Substitutions in a minibinder for ribosomal RNA large subunit methyltransferase H

The target is bacterial ribosomal RNA large subunit methyltransferase H.

Target sequence: MKVKIISVGKVKDKGLNELINYYAKQIKTIEMVEITDEASITGMEKEGQKILSKIAKDSYVISLAIEGKMLDSVEFADTLDHVTTNFGPSITFIIGGSFGLSHAVKEKSNLLLSFSKMTFPHQLMKLFLVEQIFRAQAILNNHPYHK

Starting binder sequence: QSRDEIIEGLARLMSAIIDFLMREAGDSDFEFPDSEGDDDMTLEASIKGLADFVRKNGMDEEEVEEAERLAEALS

Modelled complex:
């Protein structure tokens, strides 16, 4: 499984970055790309074009969206396993900025995913996503990280 | 003591917090505190916001307090 995470905005806090990297270092193959966020909602299309240019070739695209399909940690792990078995080894995850994702990005997505009906800051969504990918790896390998 | 040890400890507590969130959040009306939006999001602010949620929903207070302490130590 080859993971790419495209996120809009920079995680500026040192502690948040260190915690994100703690999990990311334990994921076998991961690349993380930060897209410069736009100051206004009219820039969401510009963000979308940048995101589309960074999507890994031939990857399965999973975008985080509040209207997305809600999966628990086991279901998420099973989804990633199914994708790598039946589609291909490359998965691109997309986290939008403060204004969300453009229509074009959502249309490019193979799956819209939601961790919760609650709205979280996008920097926290990055932490949650990286932790959940690590947790999915542990579940699929029968590692006791997931209880 | 060391920054690396604090991060490791916090990551294990964060694992428990995230697991709790994923099990409970589907049925919750929780609103994450929005003090200044995403631009000023710090680790300490993040843990405080999450702590309010997980306390309300019955997570072990000792684990939550330790997570808050470790986050403050990194700030």
């Amino acid at each position: 499984m080859k993971v790419k995470i495209i996120s809009v905005g920079k995680v500026k806090d040192k502690g948040l970055n260190e915690l994100i990297n703690y999990y990311a270092k334990q994921i076998k193959t991961i690349e993380m790309v930060e897209i410069t966020d736009e100051a206004s909602i009219t820039g969401m299309e510009k963000e979308g074009q940048k995101i589309l240019s960074k999507i890994a070739k031939d990857s399965y695209v999973i975008s985080l969206a509040i209207e997305g399909k809600m999966l628990d940690s086991v279901e998420f792990a099973d989804t990633l396993d199914h994708v790598t078995t039946n589609f291909g080894p490359s998965i691109t995850f997309i986290i939008g900025g403060s204004f969300g994702l453009s229509h074009a990005v959502k249309e490019k997505s193979n799956l819209l995913l939601s961790f919760s009906k609650m709205t979280f800051p996008h920097q926290l969504m990055k932490l949650f996503l990286v932790e959940q990918i690590f947790r999915a790896q542990a579940i699929l390998n029968n590692h006791p990280y997931h209880k | 003591q060391s920054r690396d040890e604090i991060i490791e400890g916090l990551a294990r507590l964060m694992s428990a917090i995230i697991d709790f969130l994923m099990r409970e959040a589907g049925d919750s009306d929780f609103e994450f505190p929005d003090s200044e939006g995403d631009d000023d999001m710090t680790l300490e602010a993040s843990i405080k916001g999450l702590a309010d949620f997980v306390r309300k929903n019955g997570m072990d207070e000792e684990e939550v307090e330790e997570a808050e302490r470790l986050a403050e130590a990194l700030s």

Nothing here is measured: all structures and effects on binding come from computational prediction.

1. Problem: Can you tell whether F32N improves or worsens predicted binding relative to the starting design, our first template? Solution: It worsens it greatly. In the binder's loop, F32 rests against target F120, P121 and L124, whereas N32 only grazes target T119 and P121. A small polar amide probably cannot replace an aromatic ring on this hydrophobic patch. The template stays.

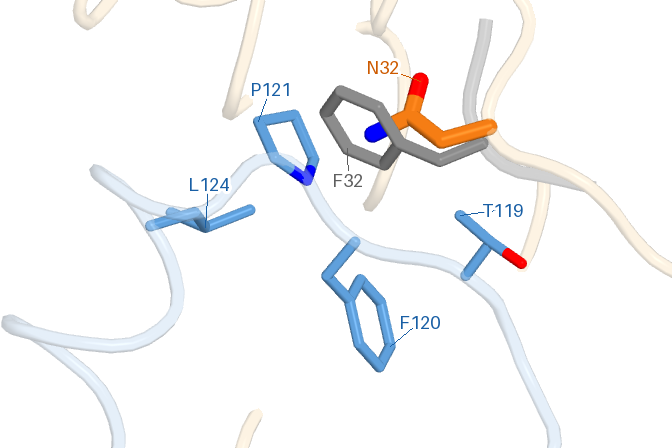
F32N, with the old side chain in gray, the new one in orange, and target T119, F120, P121 and L124 in blue. Each close-up shows one of several predicted models, with close polar atoms joined by dashes; the text follows the consensus of the predictions, so the two can differ.

2. Problem: Would the A11L+M22Y variant be a stronger or a weaker candidate for binding? Solution: Much weaker, the prediction suggests. In the binder's first helix, A11 nestles against target Y22 and Y23, and M22 meets target F115. The variant has no reliable placement on the target. Both substitutions add bulk, so crowding is plausible, but neither can be singled out. Both are dropped.

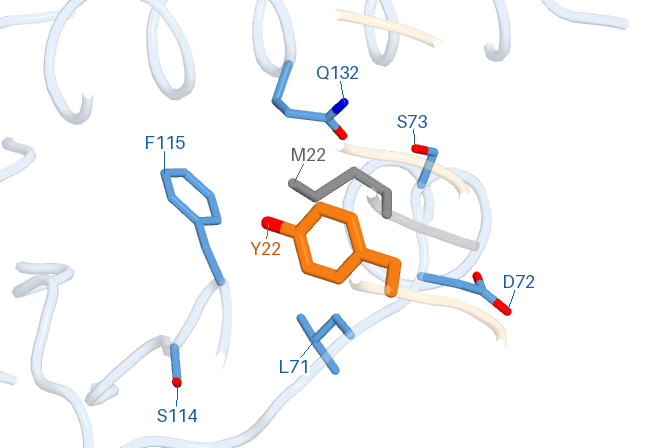
M22Y beside target S73, S114, F115 and Q132.

3. Problem: Is predicted binding lost with I18V? Solution: Yes, it declines. Binder I18, in the first helix, lies against target F128 and E131. V18 keeps these neighbors and adds target Q132, while binder M14 gains target F128 and binder D19 stops packing against target R135. The contacts offer no clear explanation, though the shorter valine may fill the space less well. I18 stays.

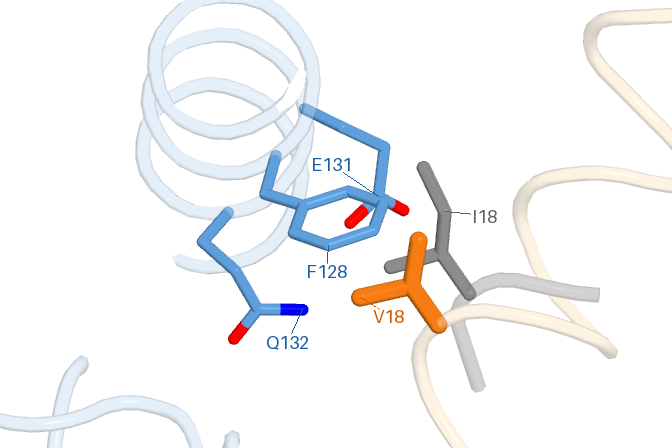
I18V with target F128, E131 and Q132.

4. Problem: True or false: the R3T+F30Y variant is predicted to outperform the template in binding. Solution: False, it falls far short. R3, near the start of the first helix, forms a salt bridge with target E18, and the loop residue F30 leans on target M118. The variant's position on the target is too uncertain to assign contacts. Threonine cannot make the salt bridge, which may matter, but this pair does not separate the two effects. Neither is kept.

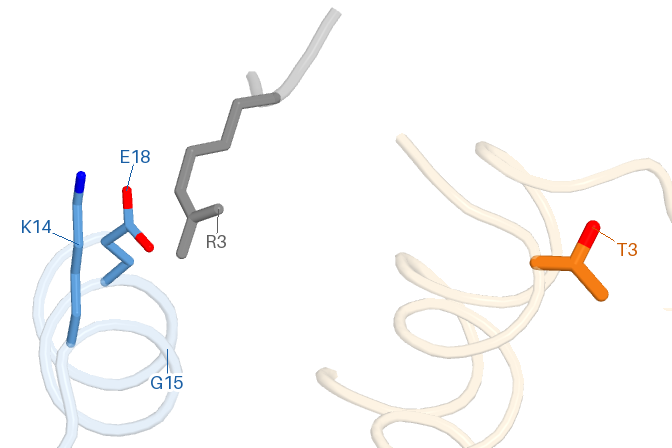
R3T near target K14, G15 and E18, with the variant overlaid on the earlier design's pose.

5. Problem: What does T42Y do to the modelled interaction? Solution: It loosens it severely. T42, just ahead of the binder's second helix, only brushes target D13 and L16, yet with tyrosine no dependable pose emerges. So light a contact does not explain the loss; perhaps the ring disturbs the loop that positions binder L43 against target G15 and L16. T42 remains.

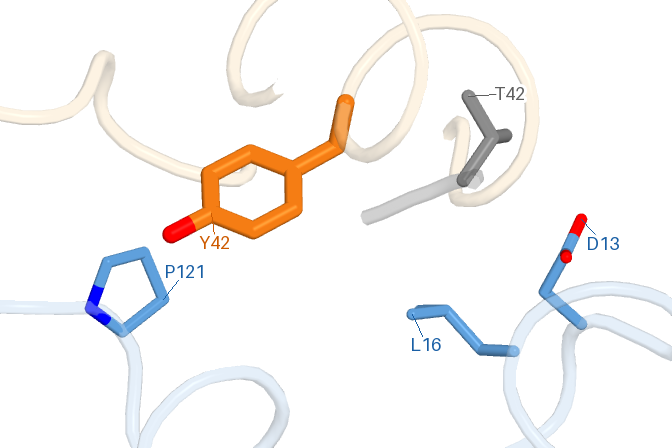
T42Y near target D13, L16 and P121, with the variant superimposed on the earlier design's pose.

6. Problem: Can you tell whether M22N improves or worsens predicted binding? Solution: It worsens it sharply. Binder N22 gives up methionine's packing against target F115 and hydrogen-bonds to target S73 instead. Binder D19 also stops packing against target R135. The new polar bond seems a poor trade for nonpolar contact with an aromatic ring, and the template is unchanged.

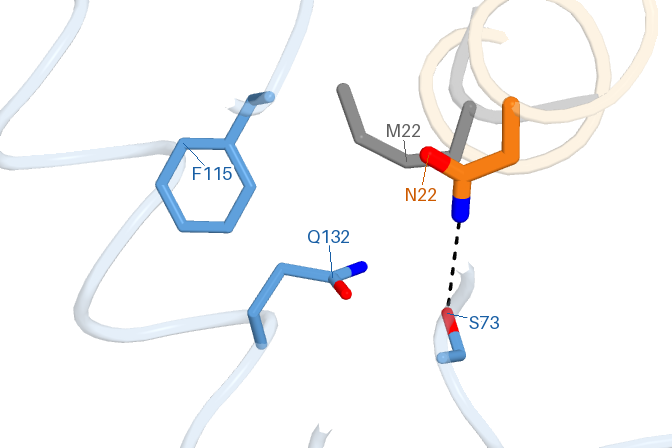
M22N with target S73, F115 and Q132.

7. Problem: Would the M22F variant be a stronger or a weaker candidate for binding? Solution: Stronger, by the prediction. Binder F22 keeps methionine's contact with target F115 and extends to target S116, F128 and Q132. Nearby, binder L21 gains target M118 and F120, and binder S28 makes a backbone hydrogen bond with M118, although a few contacts elsewhere lapse. A broad hydrophobic ring apparently fills this aromatic site better than methionine does. This variant becomes the template.

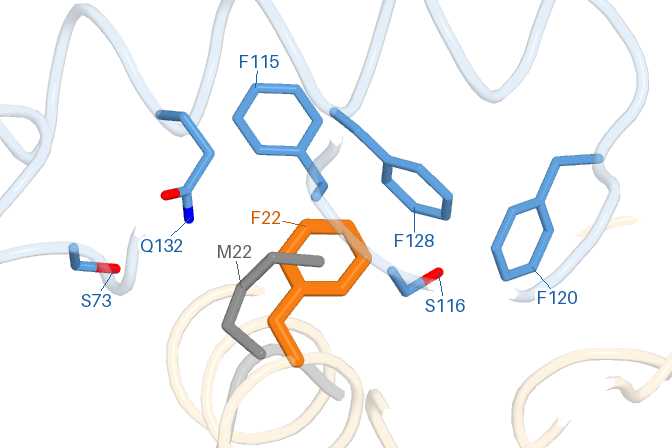
M22F among target F115, S116, F120, F128 and Q132.

8. Problem: Is predicted binding lost with R3I? Solution: Yes, it declines steeply. Binder R3 packs against target K14 and E18, pairing with the glutamate's charge despite the like charge of the lysine. With I3, the binder has no well-defined placement. This lone substitution shows that position 3 matters, probably because a long charged side chain helps anchor this end of the helix. R3 stays.

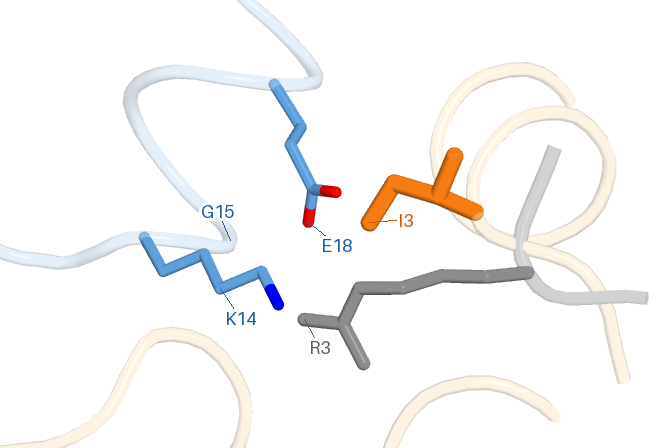
R3I near target K14, G15 and E18, with the variant overlaid on the earlier design's pose.

9. Problem: True or false: the D38E variant is predicted to outperform the template in binding. Solution: False, the two roughly tie. In the template, the loop residue D38 makes a backbone hydrogen bond to target Q123; E38 has no persistent contact with the target. That bond appears dispensable here, at least when the negative charge is preserved. With nothing gained, D38 is retained.

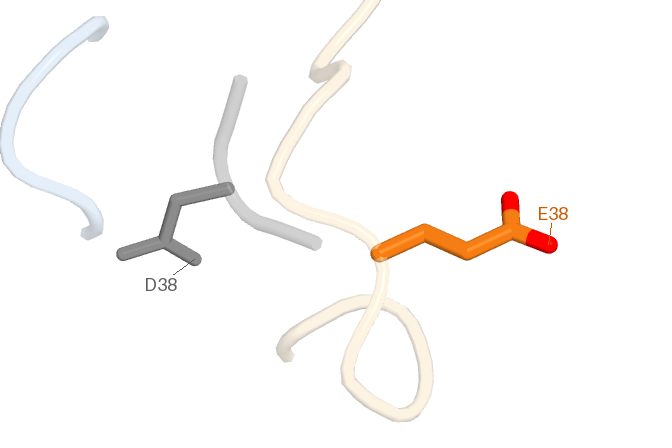
D38E, with the old binder overlaid on the new pose and no target residue near enough to draw.

10. Problem: What does R3E+L50I do to the modelled interaction? Solution: It loosens it. Reversing the charge at binder position 3 swaps partners: E3 forms a salt bridge with target K14 but sits near the like charge of target E18. In the second helix, I50 keeps leucine's contact with target F128 and adds L124, while binder S28 stops packing against target M118. The new salt bridge may partly replace the old one, but either substitution could cause the decline. Neither is adopted.

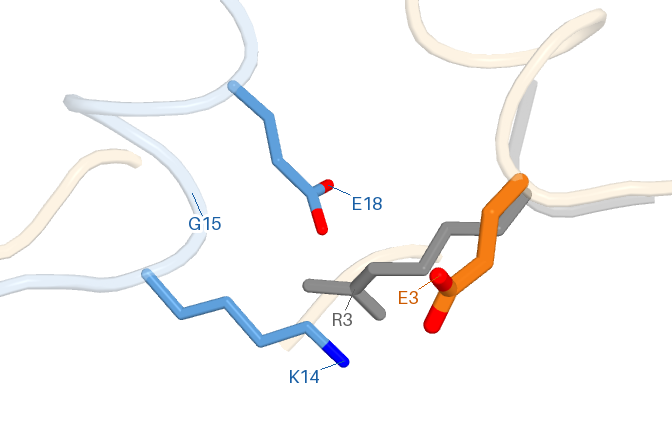
R3E with target K14, G15 and E18.

11. Problem: Can you tell whether A11L+D19E improves or worsens predicted binding? Solution: It worsens it greatly, leaving no trustworthy pose. In the template's first helix, A11 sits against target Y22 and Y23, and D19 forms a salt bridge with target R135. Glutamate keeps the charge, though with a longer reach. Both variants containing A11L lose their pose, suggesting that leucine crowds the tyrosines, but it is never tested alone. The template stands.

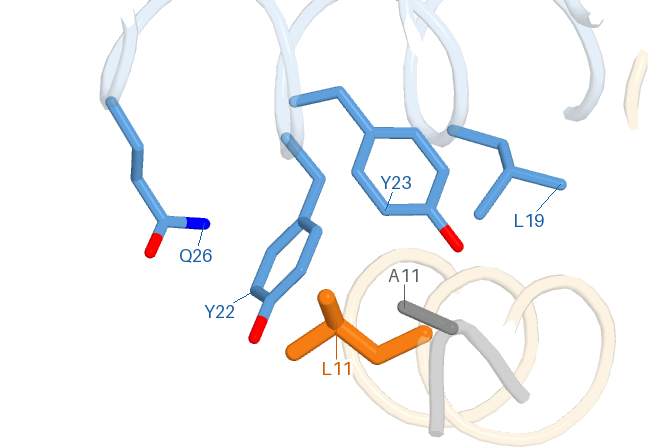
A11L near target L19, Y22, Y23 and Q26, with the variant superimposed on the earlier design's pose.

12. Problem: Would the R3Q+A25Y variant be a stronger or a weaker candidate for binding? Solution: Far weaker, the prediction indicates. Neutral Q3 loses the salt bridge and merely skims target E18. In the loop, Y25 hardly reaches target M118, just like the alanine it replaces. Binder M14 and S15 gain contacts, while binder L21 loses target F128. The missing charge is a likely cause, in keeping with R3I, though the tyrosine may contribute. Both are discarded.

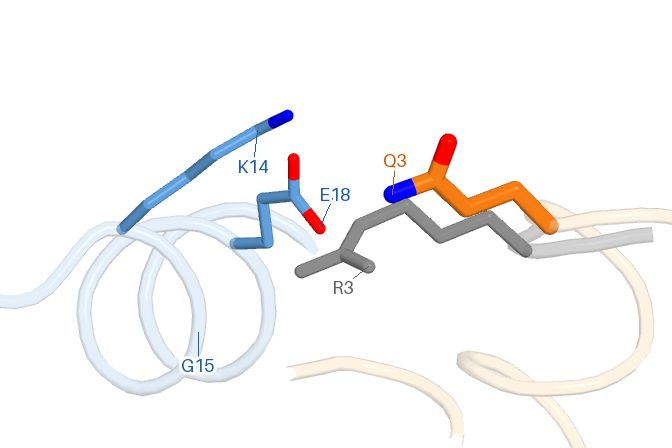
R3Q with target K14, G15 and E18.

13. Problem: Is predicted binding lost with F30L? Solution: Yes, it declines. Binder F30 packs against target M118 and shares a backbone hydrogen bond with target T119. L30 loses that bond and scarcely meets M118, and binder S28 loses both its packing and its backbone bond with M118. The aromatic ring probably helps hold this stretch of loop against the target's backbone. F30 stays.

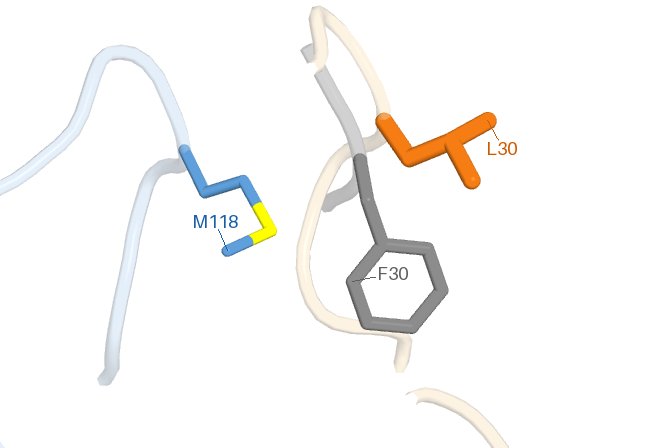
F30L beside target M118.

14. Problem: True or false: the D27E variant is predicted to outperform the template in binding. Solution: False, they come out about level. The binder's loop residue D27 only brushes target M70 and K117, whereas the longer E27 forms a salt bridge with K117. The bridge brings no evident benefit, perhaps because water competes for charges at the edge of an interface. D27 is kept.

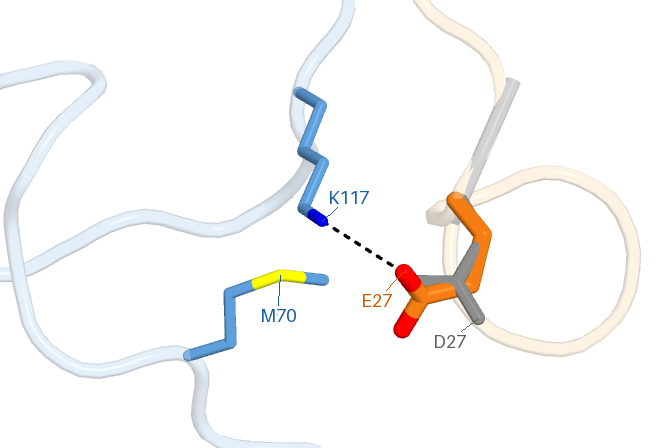
D27E with target M70 and K117.

15. Problem: What does A25L+G26A do to the modelled interaction? Solution: It tightens it. Both positions lie in the loop after the first helix. L25, like alanine, only grazes target M118. A26 preserves glycine's backbone hydrogen bond with target K117 and adds packing against target M70 and S116. Further off, binder M14 gains target L19 and L127 and binder S15 hydrogen-bonds to target Y23, while binder L21 loses target F120 and F128. The added methyl at 26 may fill a gap and stiffen the loop, but the gain belongs to the pair. This variant becomes the template.

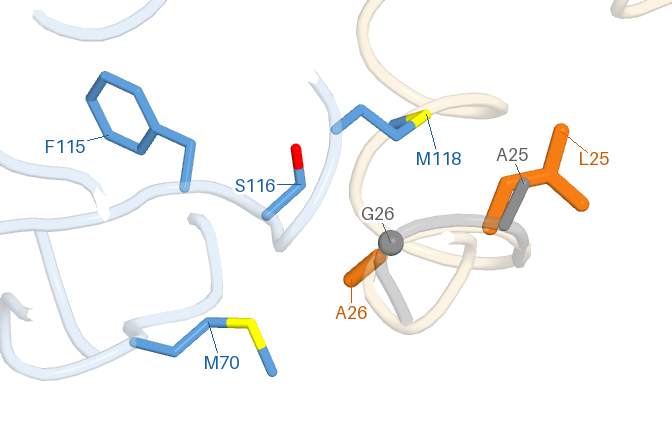
G26A+A25L with target M70, F115, S116 and M118.

16. Problem: Can you tell whether A26F improves or worsens predicted binding? Solution: Neither; it looks neutral. Binder F26 meets the same target residues as alanine, M70 and S116, and retains the backbone bond with K117. Binder L21, L25 and D27 pick up some packing, to no clear advantage. The site seems to accept a ring without needing one, so A26 stays.

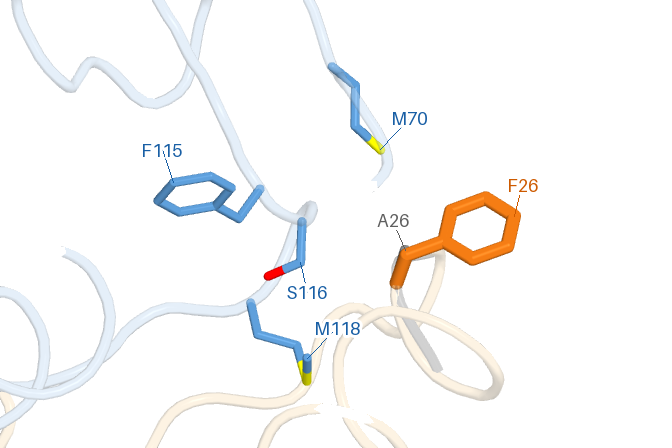
A26F with target M70, F115, S116 and M118.

17. Problem: Would the R12E+F30Y variant be a stronger or a weaker candidate for binding? Solution: Neither; it is predicted to be about equivalent. Position 12, in the binder's first helix, makes no lasting target contact with either charge. Y30 keeps phenylalanine's packing against target M118 and its backbone bond with T119, but loses F120. Tyrosine thus seems tolerated in this setting, which points toward R3T as the trouble in variant 4. The template is unchanged.

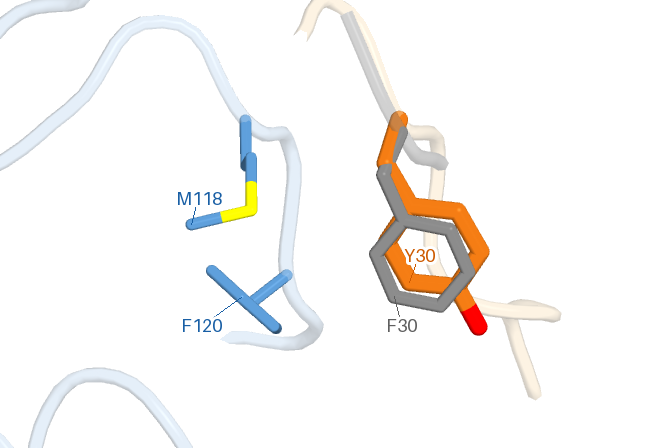
F30Y with target M118 and F120.

The best design is variant 15, which carries M22F+A25L+G26A. It is predicted to bind far better than the starting design, with a confidently modelled interface.

Final binder sequence: QSRDEIIEGLARLMSAIIDFLFRELADSDFEFPDSEGDDDMTLEASIKGLADFVRKNGMDEEEVEEAERLAEALS

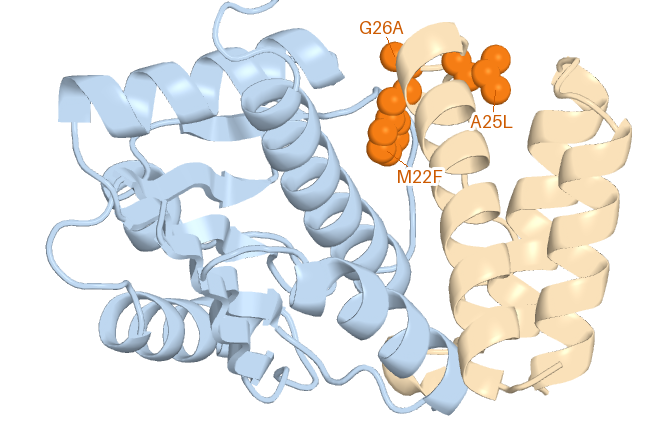
The whole final complex, with the target in pale blue, the binder in pale orange and the side chains that differ from the start as orange spheres.

For this target, the predictions favor a hydrophobic core built from the binder's first helix and the loop after it. Position 22 does best with phenylalanine, against target F115 and F128, and position 18 prefers isoleucine to valine beside F128. Aromatic rings suit binder positions 30 and 32, covering target M118, F120, P121 and L124. Leucine at 25 with alanine at 26 suits the loop, whose backbone hydrogen-bonds along target K117 to T119.

At the helix's other end, the predictions favor arginine at binder position 3, paired with target E18. Binder A11, against target Y22 and Y23, and binder D19, paired with target R135, are best left alone, though that evidence comes only from combined substitutions.

The changes to avoid are asparagine at binder positions 22 or 32, leucine at 30, tyrosine at 42 and an uncharged side chain at 3. Longer acids at 27 or 38, or a ring at 26, bring no predicted gain.